# Designing a minibinder against a Planctomycetota acyl carrier protein

Target, an acyl carrier protein from Planctomycetota: MLADVNIEKEVTSIVAEVTELEESEIWEKRDADFFKDLEIDSLLALEILALIEKKFKIQIPEEKLVDITSLNATIEMTKSTIEGK

Starting binder: SVSEEEIFELMEEMRKERKKYAKKLMKGVSKKKREELFERLDDIDNAEPRLIKYLYEQAKSEEEKKALLEVIEILHEQALKRIKRKVKKMKKNQ

The predicted pose of the binder on its target:
Amino acid sequence: MLADVNIEKEVTSIVAEVTELEESEIWEKRDADFFKDLEIDSLLALEILALIEKKFKIQIPEEKLVDITSLNATIEMTKSTIEGK
Amino acid sequence: SVSEEEIFELMEEMRKERKKYAKKLMKGVSKKKREELFERLDDIDNAEPRLIKYLYEQAKSEEEKKALLEVIEILHEQALKRIKRKVKKMKKNQ
């Protein structure tokens, strides 16, 4: 129930940490494309994946890596992975 | 043809190079910040092989397998750039 809010907060914090941007800016740009609009490269996306796995103690299937395209897409991928475990 | 072993040997060689590069650049950086950088590199180093193995198993042609060498090289170059940027920032704030 409240787990969805916690997931949003934690994923936003991780993305902000990796990109070195403010959480409010990352949240404001939550639908923006990571690669085109935020200039996040493939390595940063891989780092975000690793930090999410550590935070939530999950293993994200590699085929879901294509879903790391925006903050909101990443949040949804994370929720889906947690719920399907 | 490109074998799984050749791909993983290249990846391991590049992971060693990244750590060597980071150690060289971190001269004068505090122990705590050095440990933070190495922990982050280890996180990436543990995730990369999983991605590359998946892509290798999905590859349907020799061209797709050769493209994985380019992916590994691109990730390596991005990692070196990120290390340099991180260390420069650590030294500036220290």
């Amino acid at each position: 129930m409240l787990a969805d809010v916690n997931i949003e907060k934690e994923v936003t914090s991780i993305v902000a940490e990796v990109t070195e941007l403010e959480e409010s800016e990352i949240w404001e740009k939550r639908d923006a494309d990571f690669f085109k609009d935020l200039e996040i490269d493939s390595l940063l996306a891989l780092e975000i994946l690793a930090l999410i796995e550590k935070k939530f103690k999950i293993q994200i299937p590699e085929e879901k890596l294509v879903d790391i395209t925006s903050l909101n897409a990443t949040i949804e991928m994370t929720k889906s992975t947690i719920e399907g475990k | 043809s490109v074998s799984e072993e050749e791909i993983f040997e290249l990846m391991e060689e590049m992971r060693k190079e990244r750590k060597k590069y980071a150690k060289k650049l971190m001269k004068g950086v505090s122990k705590k910040k050095r440990e933070e950088l190495f922990e982050r590199l280890d996180d990436i180093d543990n995730a990369e092989p999983r991605l590359i193995k998946y892509l290798y198993e999905q590859a349907k042609s020799e061209e797709e397998k050769k493209a994985l060498l380019e992916v590994i090289e691109i990730l390596h170059e991005q990692a070196l750039k990120r290390i340099k940027r991180k260390v420069k920032k650590m030294k500036k704030n220290q």

All structures and binding effects described here are computational predictions, not measurements.

## Binder helices 2 and 3

The first step makes Y54F and L68A in the binder, and the prediction is that they greatly weaken binding. Binder Y54 rests against target E62 and E63, while L68 has no lasting contact with the target. The variant cannot be placed reliably on the target. Losing the tyrosine hydroxyl could matter, as could shrinking a leucine that may support the fold, but this step cannot separate them.

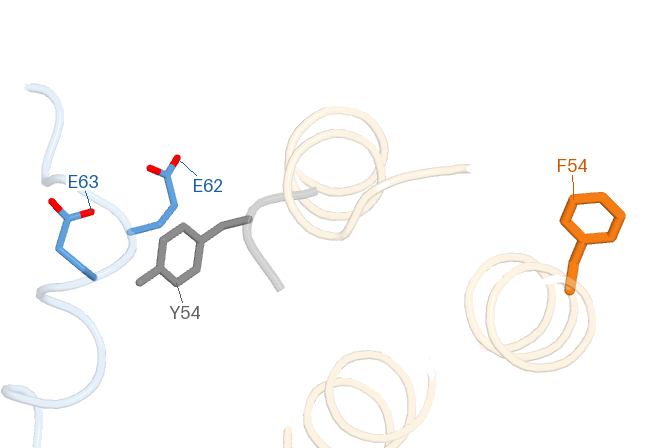
Y54F overlaid on the earlier pose near target E62 and E63, with the old side chain gray, the new one orange and target residues blue. Throughout, dashed lines are the polar contacts of just the one model drawn; a bond that most other predictions lack is treated as absent in the text.

What L51W, Y54L and Q78G do, in the model, is sharply reduce binding. In the starting design, binder L51 touches target L65, and binder Q78 lies against target D41 and L43, hydrogen bonding to the latter's backbone. Again no trustworthy pose emerges. Tryptophan may crowd its site, leucine lacks the reach of Y54, and glycine both removes a side chain and tends to destabilize helices. The starting design remains the working design.

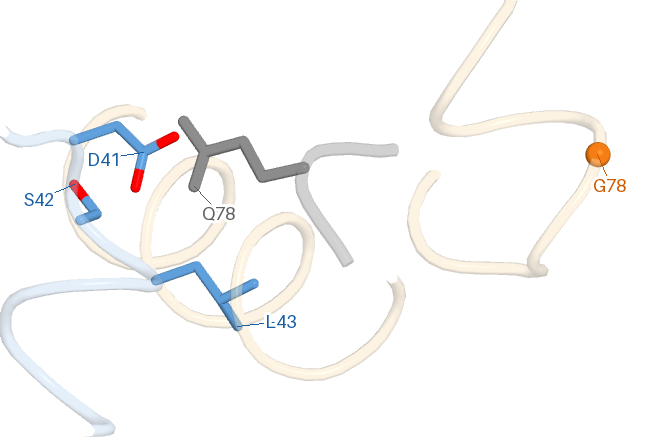
Q78G overlaid on the earlier pose, with target D41, S42 and L43.

## The acidic patch and the neighboring leucines

With R40L and K89R, the binder is predicted to hold the target more avidly. Binder R40 forms salt bridges with target E17 and E47 and packs against target E47 and L51; leucine keeps only the packing on E47. Binder R89 preserves the lysine's salt bridge to target E20 and also packs against it. Binder R82 gains a bridge to E20, and R85 a hydrogen bond to the backbone of target V18. Arginine's broad charged group may suit this acidic patch, though neither substitution is tested alone. Both enter the working design.

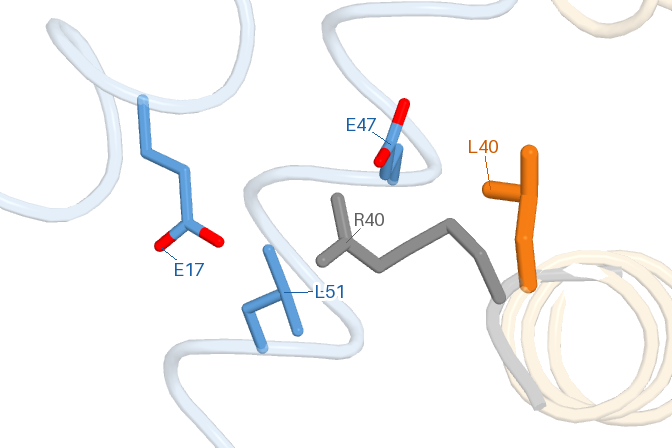
R40L with target E17, E47 and L51.

The next variant carries F38L, A47V and L75M, and its computed binding is stronger than that of the working design. Binder A47 touches only target L46, whereas valine reaches target L49, A50 and L65, plausibly filling a hydrophobic hollow. Binder I44 and E48 now cover target L46. Position 75 keeps target S42 but loses L43, and position 38 makes no persistent contact either way. The valine is the most visible explanation, but the credit is shared and all three are carried forward.

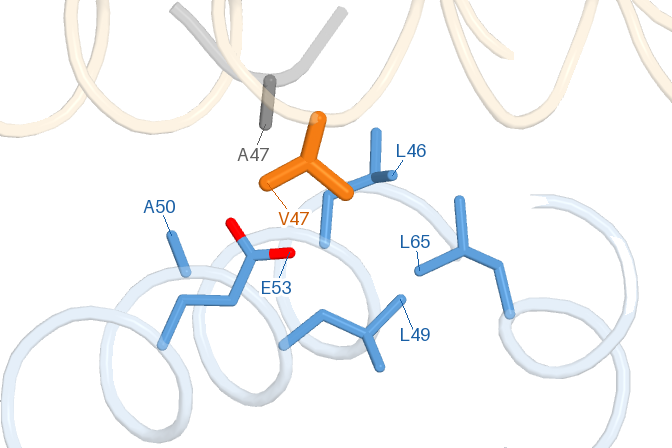
A47V with target L46, L49, A50, E53 and L65.

Relative to the working design, E57D, K86Y and R89Q are predicted to disfavor complex formation. Shortening binder E57 withdraws a negative charge from beside target E62, which ought to help. However, Y86 replaces a salt bridge to target E47 with a hydrogen bond, and Q89 loses target E20 altogether. Removing positive charge from this acidic surface may outweigh any relief. None is kept.

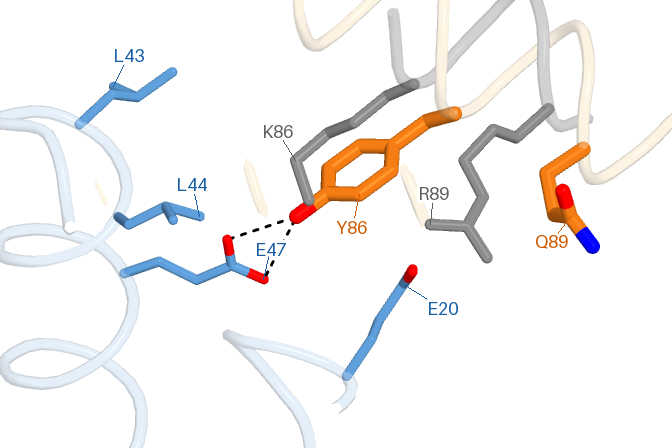
K86Y and R89Q with target E20, L43, L44 and E47.

## The surfaces around target E62 and L46

D43N, R50A and A79L probably make a much worse binder, according to the prediction. Binder D43 pairs with target K54, and binder A79 sits against target L43. Binder R50 bridges to target E53, packs along Q59 and E62, and hydrogen bonds to the backbone of I60. The variant has no dependable pose. Alanine can replace little of that network, making R50A a natural suspect, although the lost charge at 43 and added bulk at 79 may contribute.

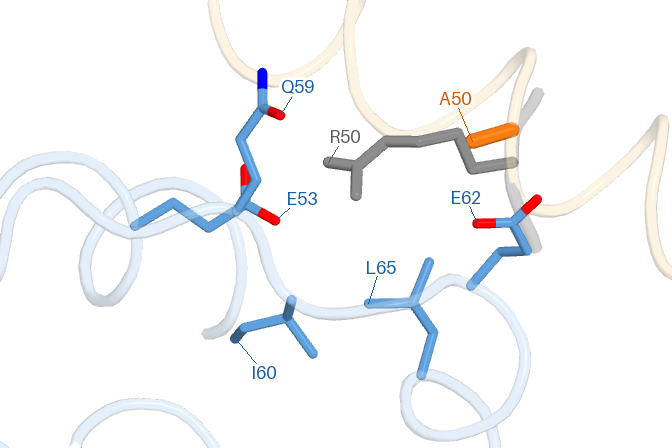
R50A with target E53, Q59, I60, E62 and L65.

The expectation for Y54F with A79I is weaker binding. Binder F54 touches target E62, E63 and V66, just as tyrosine does, and binder I79 still meets target L43. Binder Q78, however, loses its hydrogen bonds to target S42, perhaps because the larger neighbor shifts helix 3. The pair is dropped. Since Y54F is compatible with a pose here, L68A becomes more suspect in the first step, though the backgrounds differ.

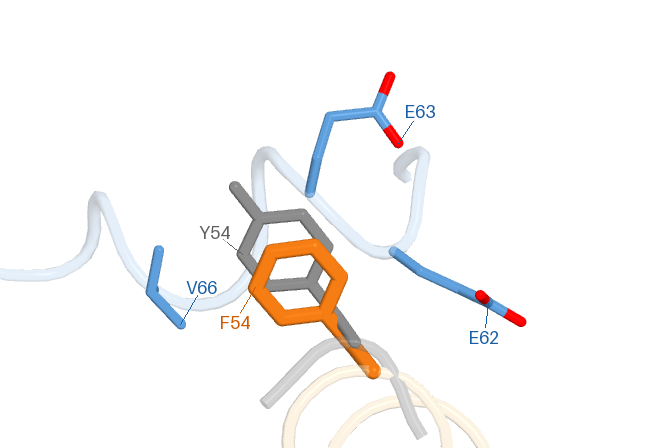
Y54F with target E62, E63 and V66.

What E48M and K86L do is boost predicted binding. Binder position 48 lies against target L46 before and after, but methionine offers that leucine a nonpolar partner and removes a negative charge facing an acidic protein. Binder L86 gives up the salt bridge to target E47, so that bridge appears dispensable. Binder L40 gains packing on target L51, and M75 on target L46. Both substitutions join the working design, their separate contributions unknown.

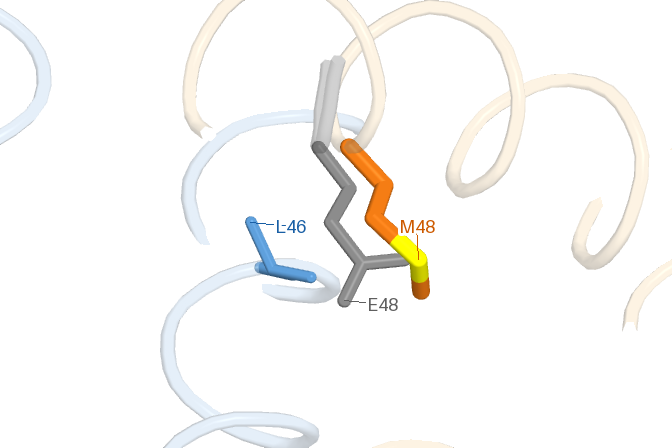
E48M with target L46.

With M48Y and A79M, the modelled binder may well bind less avidly. Binder positions 48 and 79 keep their respective partners, target L46 and L43. Elsewhere some contacts form, but binder L40 loses target E47 and L51, and Q78 loses its packing on target D41. The bulkier side chains may shift how the helices sit. Neither is kept, and every enlargement of A79 so far has accompanied a setback, always alongside other changes.

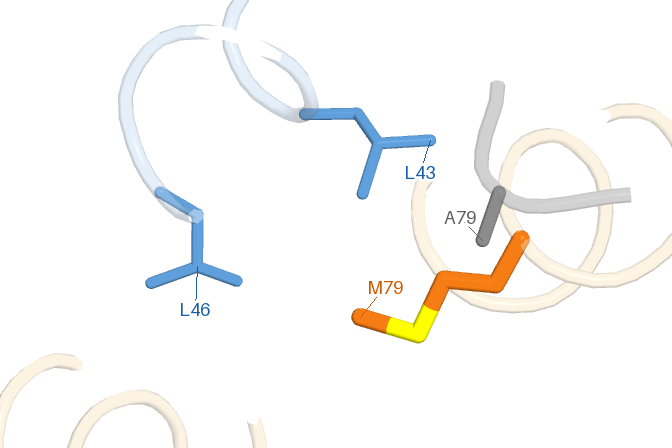
A79M with target L43 and L46.

## Helix 3 and positions away from the target

For V71E, M75L and R85Q, computed binding is on par with the working design. Binder position 71 has no steady partner in either form. L75 keeps target S42 and L46 and adds L43, while Q85 merely grazes target E20, to which the arginine forms a salt bridge. Binder R82 also loses its bridge to E20. These changes may be small or may cancel, and the working design stands.

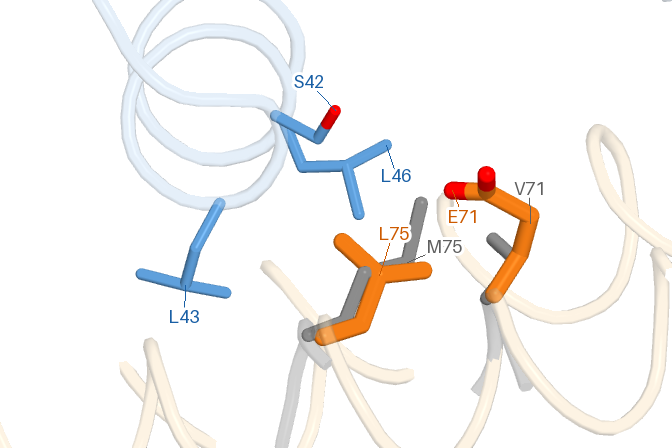
M75L and V71E with target S42, L43 and L46.

Relative to the working design, M26K and N93Q seem in the model to disfavor the complex. Neither binder position touches the target consistently, before or after. Binder L40 loses target L51, and I44 trades target L46 and E47 for L43. Direct contacts do not explain the result; an indirect effect on helix packing is possible. Both are discarded.

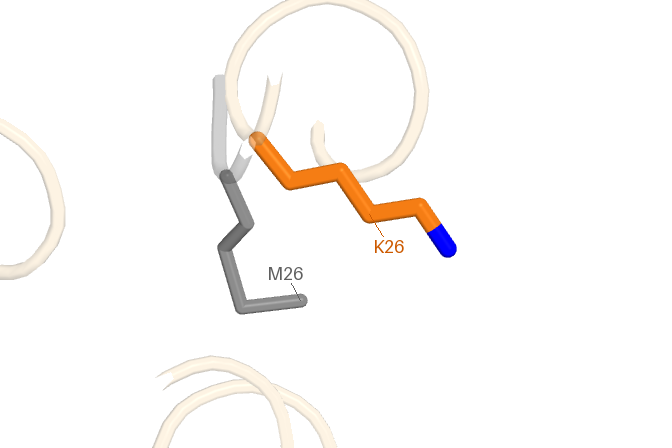
M26K, with no target residue close enough to draw.

I74T with M75L is probably a neutral change in predicted binding. Binder position 74 stays clear of the target, and L75 again adds target L43 to S42 and L46, while binder I44 loses L46. Leucine and methionine appear to serve about equally at 75. The working design is unchanged.

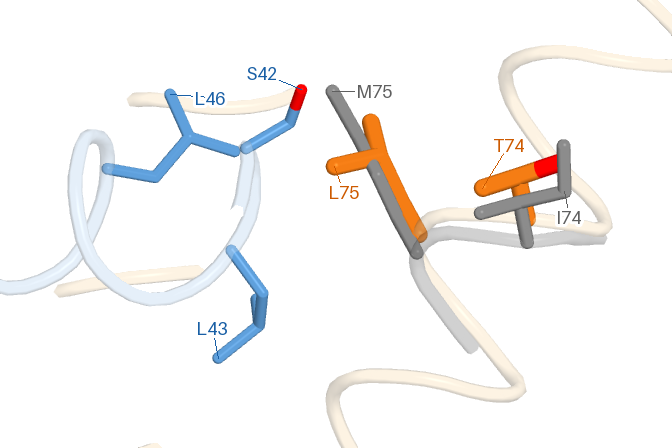
M75L and I74T with target S42, L43 and L46.

The prediction for M14K, D45L and E70D is that they greatly weaken binding. None of these binder positions has a stable target contact in either form, and the only loss is binder I44 on target L46, which also occurs in neutral steps. The contacts therefore leave the drop unexplained. Lysine at a possibly buried position, or aspartate within a helix, might disturb the fold. None is adopted.

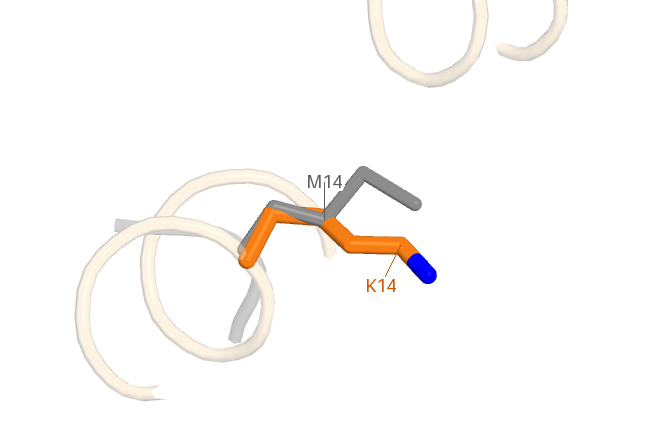
M14K, with no target residue near enough to show.

## The charged flanks and the contact at target S42

What L40I and R50D do, by calculation, is severely reduce binding. Binder L40 packs against target E47 and L51, and R50 engages target E53, Q59, I60 and E62. No reliable pose is found for the variant. Aspartate would put a short, negative side chain near two target glutamates, so repulsion is a reasonable inference. This echoes the step containing R50A, although isoleucine's different branching may also cost something. The pair is rejected.

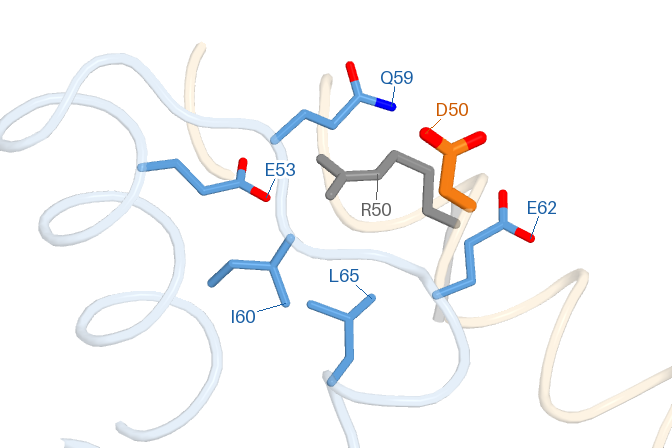
R50D overlaid on the earlier pose, with target E53, Q59, I60, E62 and L65.

With L40M and R89A, the binder is expected to bind less avidly. Binder M40 keeps target E47 but misses target L51. A89 loses the arginine's salt bridges to target E17 and E20, and binder R82 also lets go of E20. Together with the step containing R89Q, this suggests that a long positive side chain is useful at 89. Neither substitution is kept.

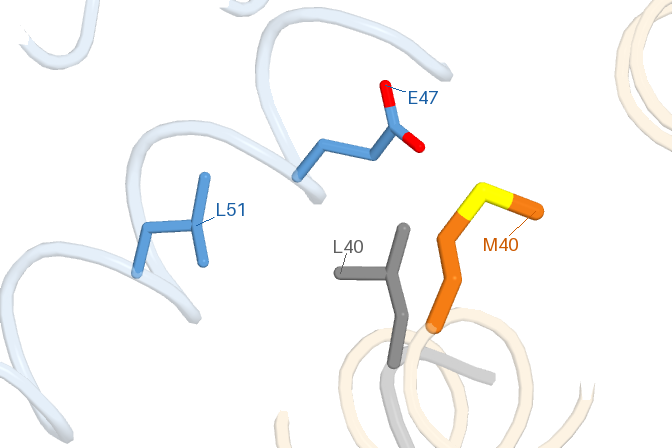
L40M with target E47 and L51.

The variant with M75L and R85Q has predicted binding comparable to the working design's. Binder L75 touches target S42, L43 and L46, while Q85 has no steady contact and R82 loses its bridge to target E20. The result matches the earlier variant that also carried V71E, suggesting that V71E matters little. The working design stays.

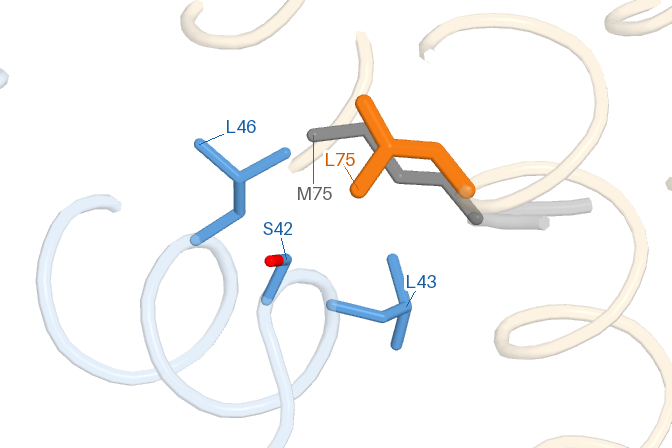
M75L with target S42, L43 and L46.

## The whole interface

The best design carries F38L, R40L, A47V, E48M, L75M, K86L and K89R. It has a confidently modelled interface and is predicted to bind far better than the start.

Final binder: SVSEEEIFELMEEMRKERKKYAKKLMKGVSKKKREELLELLDDIDNVMPRLIKYLYEQAKSEEEKKALLEVIEIMHEQALKRIKRLVKRMKKNQ

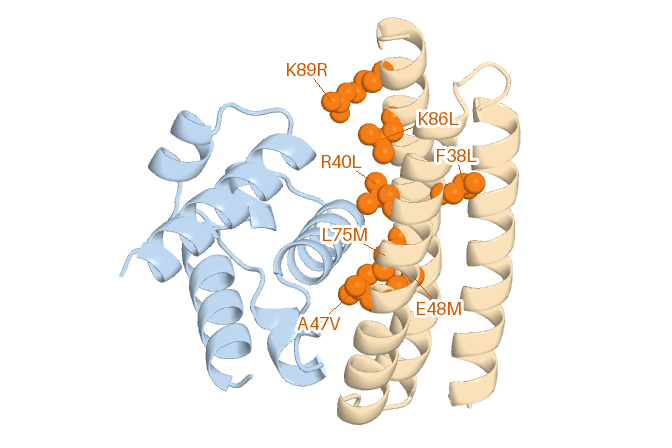
The final complex, with the target pale blue, the binder pale orange and side chains that differ from the start as orange spheres.

The predictions favor a nonpolar center of moderately sized side chains. Binder V47 meets target L49, A50 and L65, binder L51 also meets L65, and binder I44, M48 and M75 gather around target L46. Leucine suits binder position 40, leucine or methionine suits 75, and small alanine appears preferable at 79, against target L43. Beside it, binder Q78 hydrogen bonds to that leucine's backbone.

Around this center, the predictions favor complementary charge. Binder R50 engages target E53 and the I60 backbone, R89 pairs with target E17 and E20, and R82 with target E20 and E47. Binder E39 and D43 face target K54, while Y54 covers target E62, E63 and V66. The positive charges at binder 85 and 86 appear expendable.

The models argue against removing the arginines at binder 50 or 89, adding bulk at 79, or assuming that positions away from the target are free to change. Because every step combines substitutions, these preferences for individual positions remain inferences.